Changing an antibody Fv against an Alteromonas DsrH/TusB protein

The binder covers a patch of beta strands, adjoining loops and one helical face on a DsrH/TusB family sulfur metabolism protein from Alteromonas. All structures and outcomes here are computed, and none comes from an assay.

Target: MLYTIRHAQLVAWQKSILEKLTSNDCVIFAEDGVYCLREKVLSGNANVYAIKQDCVSRGIDTSKAELIDYDKWVTLSTIQQHWLNL

Starting Fv: VH: QVQLVQSGAEVKKPGASVKVSCKASGYTLTDSWMNWVRQAPGQGLEWIGVIDFEDGDTWLDQKFKDRVTITVDKSTSTAYMELSSLRSEDTAVYYCARYRKHRNAFRYWGQGTLVTVSS VL: EIVLTQSPATLSLSPGERATLSCRASESNYEGIALNLNWFQQKPGQPPKLLIHAFGFLASGVPSRFSGSGSGTDFTLTISSLEPEDFAVYFCQQSYDYLRTFGGGTKVEIK

Binder residues carry HC or LC for heavy or light chain, and untagged residues belong to the target. Numbering is sequential along each chain, with no antibody scheme applied.

Round 1 tries HC Asp31His/Asn104His with LC Leu35Phe/Phe55Leu. LC Leu35 packs against Cys26 and Asn47, and LC Phe55 against Ile79, while the HC pair contributes little contact. Relative to the start, this makes a poorer predicted binder. No reliable pose emerges, though disturbed LC packing is a plausible cause.

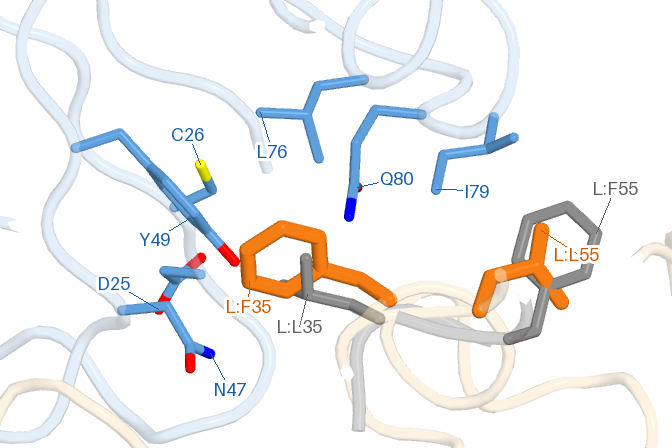
LC Leu35Phe/Phe55Leu near Cys26, Asn47 and Ile79, with old side chains gray, new ones orange and target residues blue. Only one of the repeated predictions is pictured each time, with dashes for its possible hydrogen bonds; the discussion ignores those that don't recur across predictions.

Round 2 is LC Tyr30Asn/His53Arg/Asp97Ile. The old residues hydrogen-bond, in order, to Asn24, to Glu66, and to Ser23 and Asn45. Modelled with the target, the variant seems a weaker binder. Its placement is uncertain, and altering so many polar partners together may be the cost.

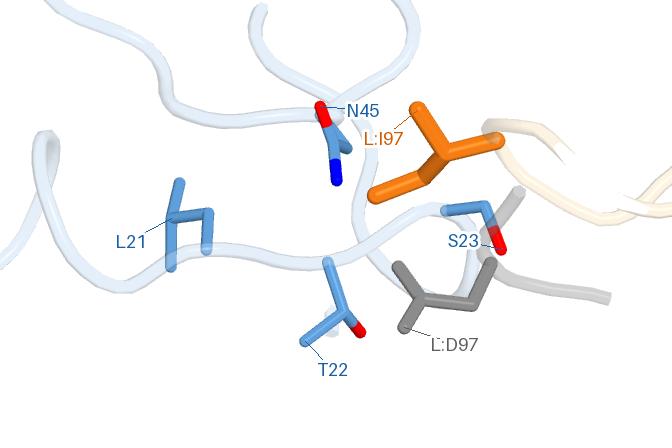
LC Asp97Ile near Ser23 and Asn45, overlaid on the earlier pose.

Round 3 combines HC Lys101Leu/His102Ser with LC Phe55Ile/Asp97His. HC Lys101 grazes Ala46 and HC His102 rests on Val48, while the LC pair holds the contacts already described. According to the prediction, the variant binds worse than the current lead. It has no dependable pose, but smaller side chains could leave Val48 and Ile79 less covered.

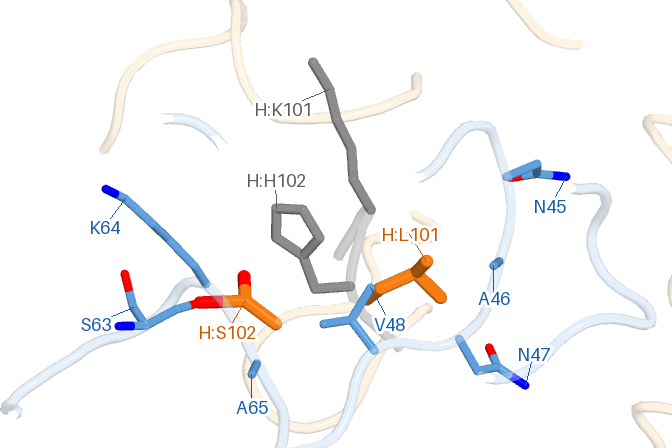
HC Lys101Leu/His102Ser near Ala46 and Val48.

Round 4 pairs HC Arg100Ser with LC Asn36Trp. The arginine only brushes Ser63, whereas the asparagine hydrogen-bonds to Asn47 and the Ser23 backbone. Predicted affinity falls below the current lead's. The pose is unresolved, though a bulky indole is unlikely to reproduce that small polar bridge.

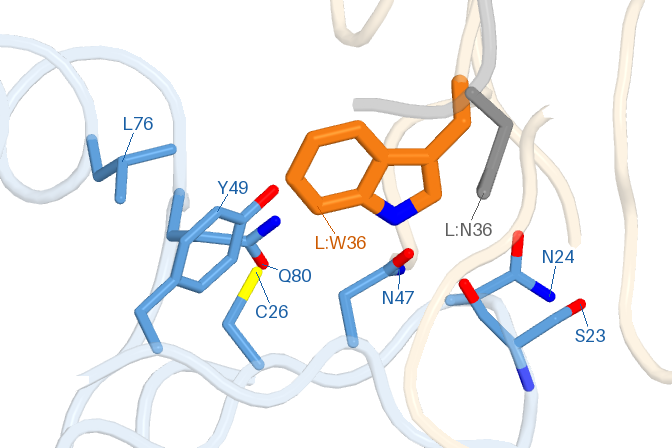
LC Asn36Trp near Ser23 and Asn47.

Round 5 tries HC Arg100Phe with LC Glu31Arg/Leu35Arg/Asp97Tyr. Besides revisiting contacts with Ser63, Cys26, Asn47, Ser23 and Asn45, it replaces LC Glu31, which skims Gln80 through His82. The set likely disfavors complex formation in the model. With no trustworthy pose, a charge at the LC Leu35 packing site is just one suspect.

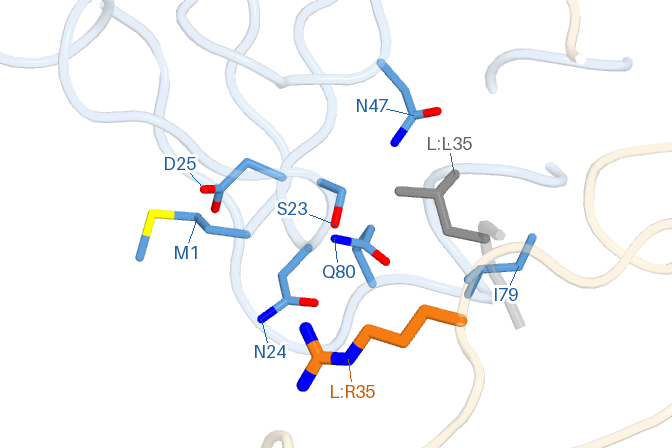
LC Leu35Arg near Asp25 and Asn47, overlaid on the earlier pose.

Round 6 is LC Tyr30His/Gly56Glu/Asp97Ser. The tyrosine bonds to Asn24 and the aspartate to Ser23 and Asn45, while the glycine has no steady partner. With these in place, the binder is predicted to underperform the current lead, still the starting design. No clear pose is available to explain why.

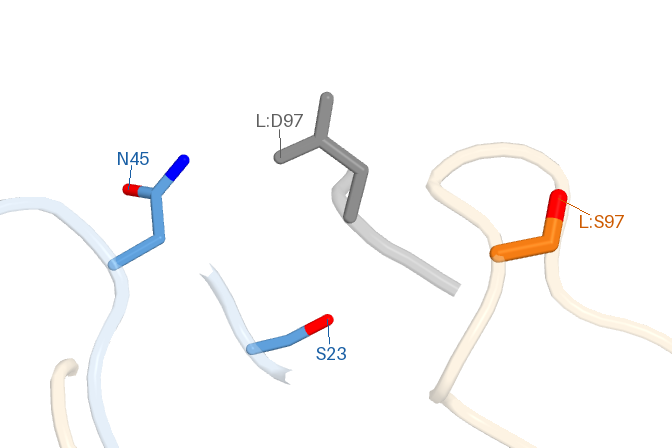
LC Asp97Ser near Ser23 and Asn45, overlaid on the earlier pose.

Round 7 combines HC His102Asn with LC Asn29Asp/Ser95Thr/Asp97Asn. HC His102 sits on Val48, LC Asn29 has no regular contact, LC Ser95 grazes Ser23, and LC Asp97 bonds to Ser23 and Asn45. The changes make a better predicted binder, and all carry forward. HC Asn102 keeps the Val48 packing and adds hydrogen bonds to the backbones of Gly44, Ala46 and Val48. Of the LC changes, only LC Asn97 touches the target, and faintly. A compact amide suits exposed backbone, so HC Asn102 is the likeliest contributor, though it is not tested alone.

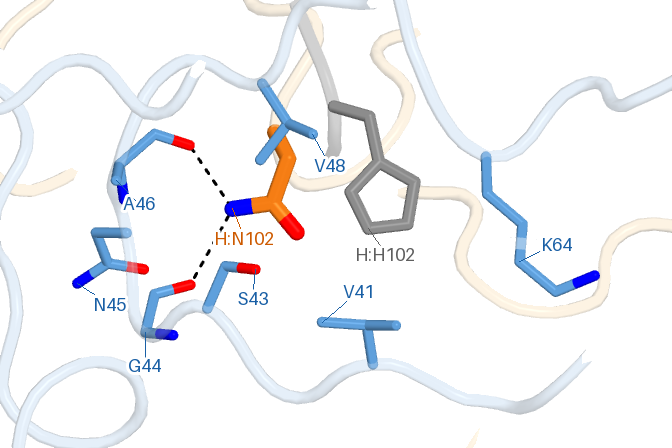
HC His102Asn near Gly44, Ala46 and Val48.

Round 8 is HC Arg100Lys/Asn102Ser/Arg107Ser. In the current lead, HC Arg100 packs on Ser63, HC Asn102 makes those backbone bonds, and HC Arg107 forms a salt bridge with Glu66. The modelled variant seems a far weaker binder. No convincing pose remains, probably because serines can neither pair charges with Glu66 nor match the amide's reach.

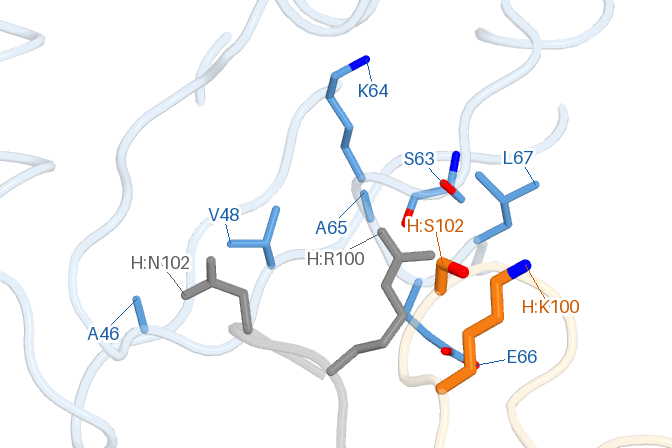
HC Arg100Lys/Asn102Ser near Ala46, Val48 and Ser63, overlaid on the earlier pose.

Round 9 tries LC Gly32Ser/Gly56Ala/Ala59Glu. Only LC Gly32 has a steady contact, a backbone hydrogen bond to Asn24. The prediction has this variant binding better than the current lead, which it replaces. LC Ser32 and the unchanged LC Ala34 now pack on Ile79, and replacing glycines may also stiffen the loops. The contacts explain this only partly, since LC Glu59 lands near the like-charged Glu66 and HC Asn102 loses its backbone pairing with Val48.

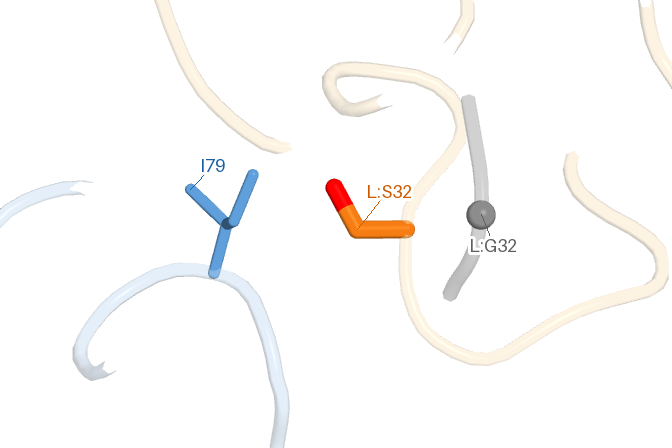
LC Gly32Ser beside Ile79, with the old binder overlaid on the new pose.

Round 10 is LC Glu31Pro/Phe57Leu/Tyr96Glu/Tyr98Phe. LC Glu31 now bonds to the backbones of Met1, Gln81 and His82, and LC Phe57 lies against Tyr49, Lys72, Thr75 and Leu76. LC Tyr96 bonds to Asn24, and LC Tyr98 brushes Asn45. Computed affinity stands far below the current lead's. The proline makes no steady contact, the leucine misses Tyr49, and LC Glu96 trades Asn24 for Ser23. These losses plausibly outweigh the packing of LC Phe98 on Asn45.

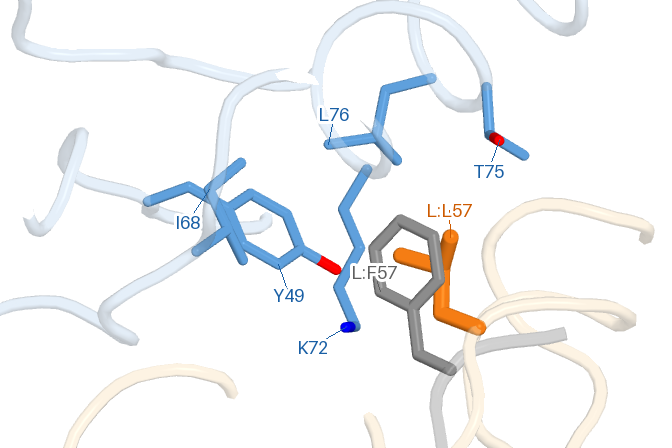
LC Phe57Leu among Tyr49, Lys72, Thr75 and Leu76.

Round 11 pairs HC Asn104Ser with LC Phe57Leu. The asparagine hydrogen-bonds to Asn47 and Tyr49, and the phenylalanine occupies the patch just described. The pair is predicted to strongly disfavor complex formation. The serine hardly reaches Asn47, while the leucine keeps all the ring's neighbors. Either lost hydrogen bonds or a poorer fill of that patch could be responsible.

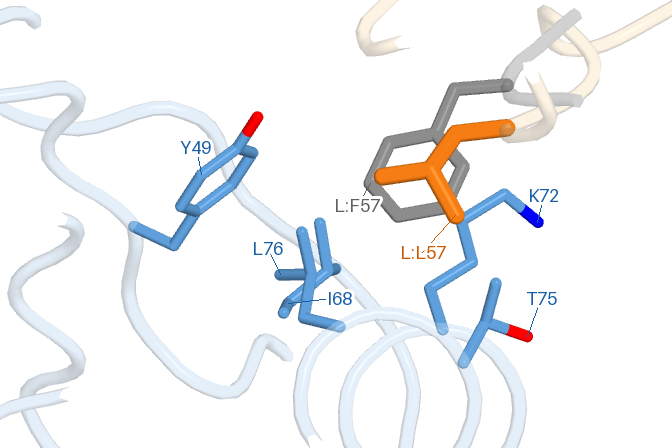
LC Phe57Leu near Tyr49, Ile68 and Leu76.

Round 12 combines HC Lys101Tyr with LC Ala34Pro. The lysine runs along Ser63, Lys64 and Ala65 and bonds to the Ser63 backbone, and the alanine touches Ile79. With both changes, the binder is expected to outbind the current lead, and both are kept. The tyrosine gives up that bond but extends the packing to Glu66, while the proline stays on Ile79. A broad ring may cover this loop better without placing positive charge beside Lys64, and proline may steady its own loop. Their shares cannot be separated.

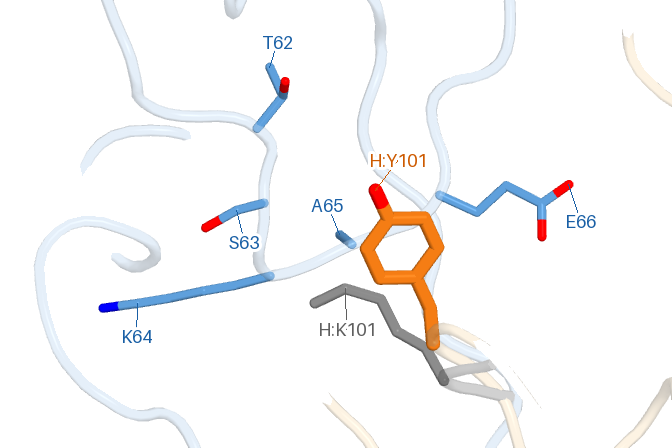
HC Lys101Tyr along Ser63, Lys64, Ala65 and Glu66.

Round 13 is HC Met34Ile/Arg103Ser/Ala105Met. Only the arginine has a steady contact, a hydrogen bond to Asn45. Relative to the current lead, the result is a poorer predicted binder. The serine loses that bond, and the new methionine packs on Glu66 as HC Tyr101 leaves Glu66 and Ser63. New polar contacts to Lys64 and Glu66 apparently do not compensate.

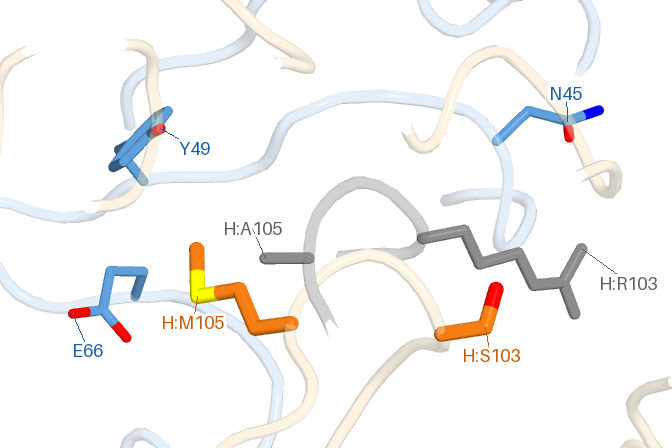
HC Arg103Ser/Ala105Met near Asn45, Tyr49 and Glu66.

Round 14 pairs HC Arg103Ser with LC Phe57Leu, replacing the Asn45 partner and the ring between Tyr49 and the helix. In the modelled complex, the variant seems a much weaker binder. The serine only grazes Ala46, the leucine retains its neighbors, and HC Tyr101 loses most of its packing. The drop exceeds that of round 13, which shares the serine, casting suspicion on the leucine.

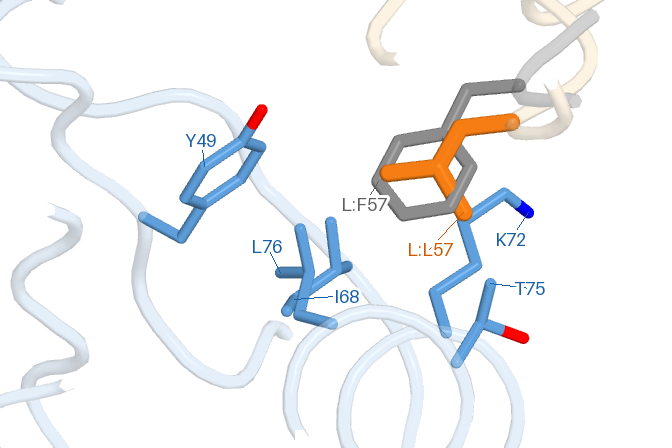
LC Phe57Leu facing Tyr49, Lys72 and Thr75.

Round 15 tries HC Arg103Lys with LC Phe55Pro. The arginine bonds to Asn45, and the phenylalanine packs on Thr75 and Ile79. By the prediction, this binds far worse than the current lead. The lysine bonds to the Gly44 backbone instead, and the proline touches Leu76 and Ile79. LC Pro34 comes off Ile79 and HC Asn102 off Val48, suggesting that the disturbance spreads across both chains.

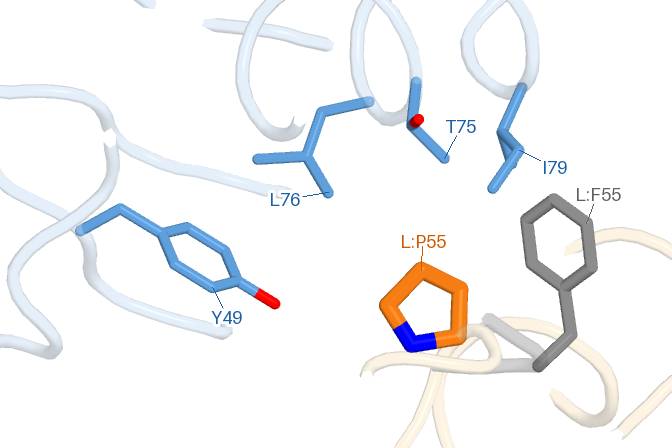
LC Phe55Pro near Thr75, Leu76 and Ile79.

Round 16 applies HC Asn104Ser with LC Phe57Leu to the round 12 lead, where the asparagine bonds to Asn47 and the ring keeps its usual patch. Predicted affinity stands far below that lead's. This time the serine preserves the Asn47 bond, while the leucine loses Tyr49 and HC Tyr101 slips off Ser63 and Glu66. LC Phe57Leu is never tested alone, but it accompanies a large predicted loss every time, even when its neighbors stay the same. The inference is that a flat ring fills this patch better than a branched chain.

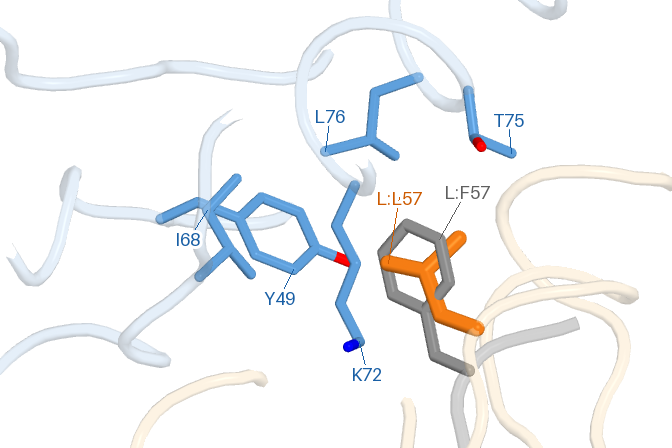
LC Phe57Leu near Tyr49, Thr75 and Leu76.

Round 17 is LC Ser32Gln/Asn36Gln/Ala54Leu/Tyr96Thr. In the current lead, LC Ser32 bonds to Asn24 and LC Asn36 bridges Ser23 and Asn47. LC Ala54 skims Tyr49, and LC Tyr96 skims Ser23 and Asn24. The set is predicted to disfavor complex formation. The pose shifts, the glutamines lose the side-chain bond to Asn24 and the bond to Ser23, and the leucine meets Asn47. Contacts with Val48 and Ile79 also weaken, so the longer side chains may be pushing the binder out of register.

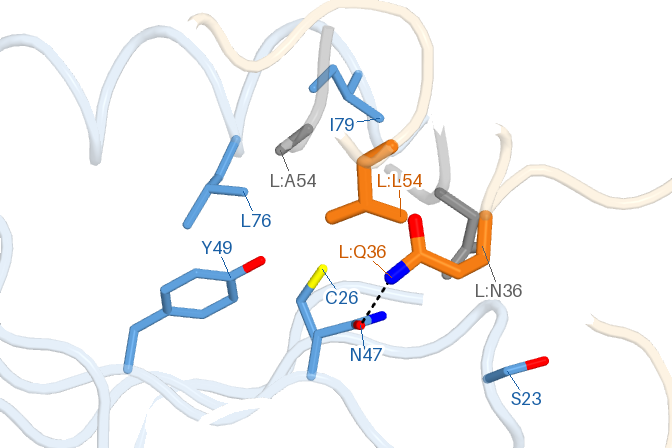
LC Asn36Gln/Ala54Leu near Ser23, Asn47 and Tyr49.

Round 18 combines HC Asn102Ser with LC Tyr30Glu/Leu35Glu/Tyr96His. HC Asn102 engages Asn47 and Val48, LC Leu35 packs on Cys26 and Asn47, and the tyrosines now have little or no contact. This binder is predicted to underperform the current lead by a wide margin. No pose is reliable, but losing the amide and putting a carboxylate at a packing site near Asp25 are both plausible costs.

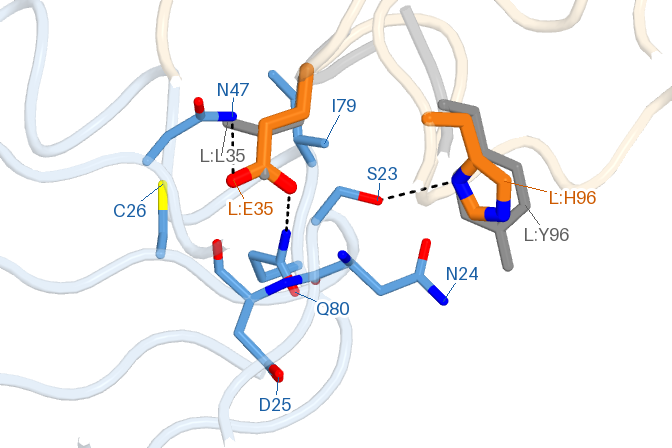
LC Leu35Glu/Tyr96His near Asn24, Asp25, Cys26 and Asn47.

The best design overall comes from round 12 and carries HC Lys101Tyr/His102Asn with LC Asn29Asp/Gly32Ser/Ala34Pro/Gly56Ala/Ala59Glu/Ser95Thr/Asp97Asn. It is predicted to bind far better than the start, with moderate confidence in the interface.

Final Fv: VH: QVQLVQSGAEVKKPGASVKVSCKASGYTLTDSWMNWVRQAPGQGLEWIGVIDFEDGDTWLDQKFKDRVTITVDKSTSTAYMELSSLRSEDTAVYYCARYRYNRNAFRYWGQGTLVTVSS VL: EIVLTQSPATLSLSPGERATLSCRASESDYESIPLNLNWFQQKPGQPPKLLIHAFAFLESGVPSRFSGSGSGTDFTLTISSLEPEDFAVYFCQQTYNYLRTFGGGTKVEIK

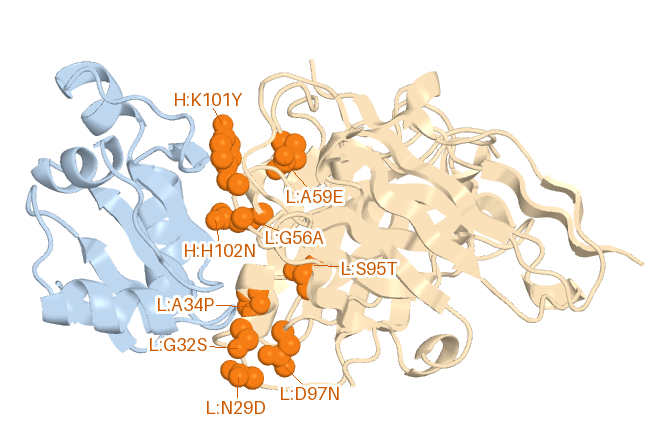
The final complex, with the target pale blue, the binder pale orange and side chains that differ from the start as orange spheres.

For this target, the predictions favor aromatic rings on the helical face, above all LC Phe57 against Tyr49, Lys72, Thr75 and Leu76, with LC Phe55 and LC Pro34 covering Ile79. The nearby strands suit nonpolar LC Leu35 on Cys26 and short amides at HC 102, HC 104 and LC 36, which bond to Asn47 and the backbones of Val48 and Ser23. Small LC Ser32 serves Asn24. HC Tyr101 supplies a broad surface along Ser63 to Glu66, while HC Arg103 reaches Asn45 and HC Arg107 pairs with Glu66.

The predictions argue against replacing the LC rings with aliphatic residues, putting charge or extra bulk at LC 35, enlarging LC 32 or LC 36, and trimming HC 102 to 104 to serine. Since every round bundles changes, these preferences are inferences, best supported where the same pattern recurs.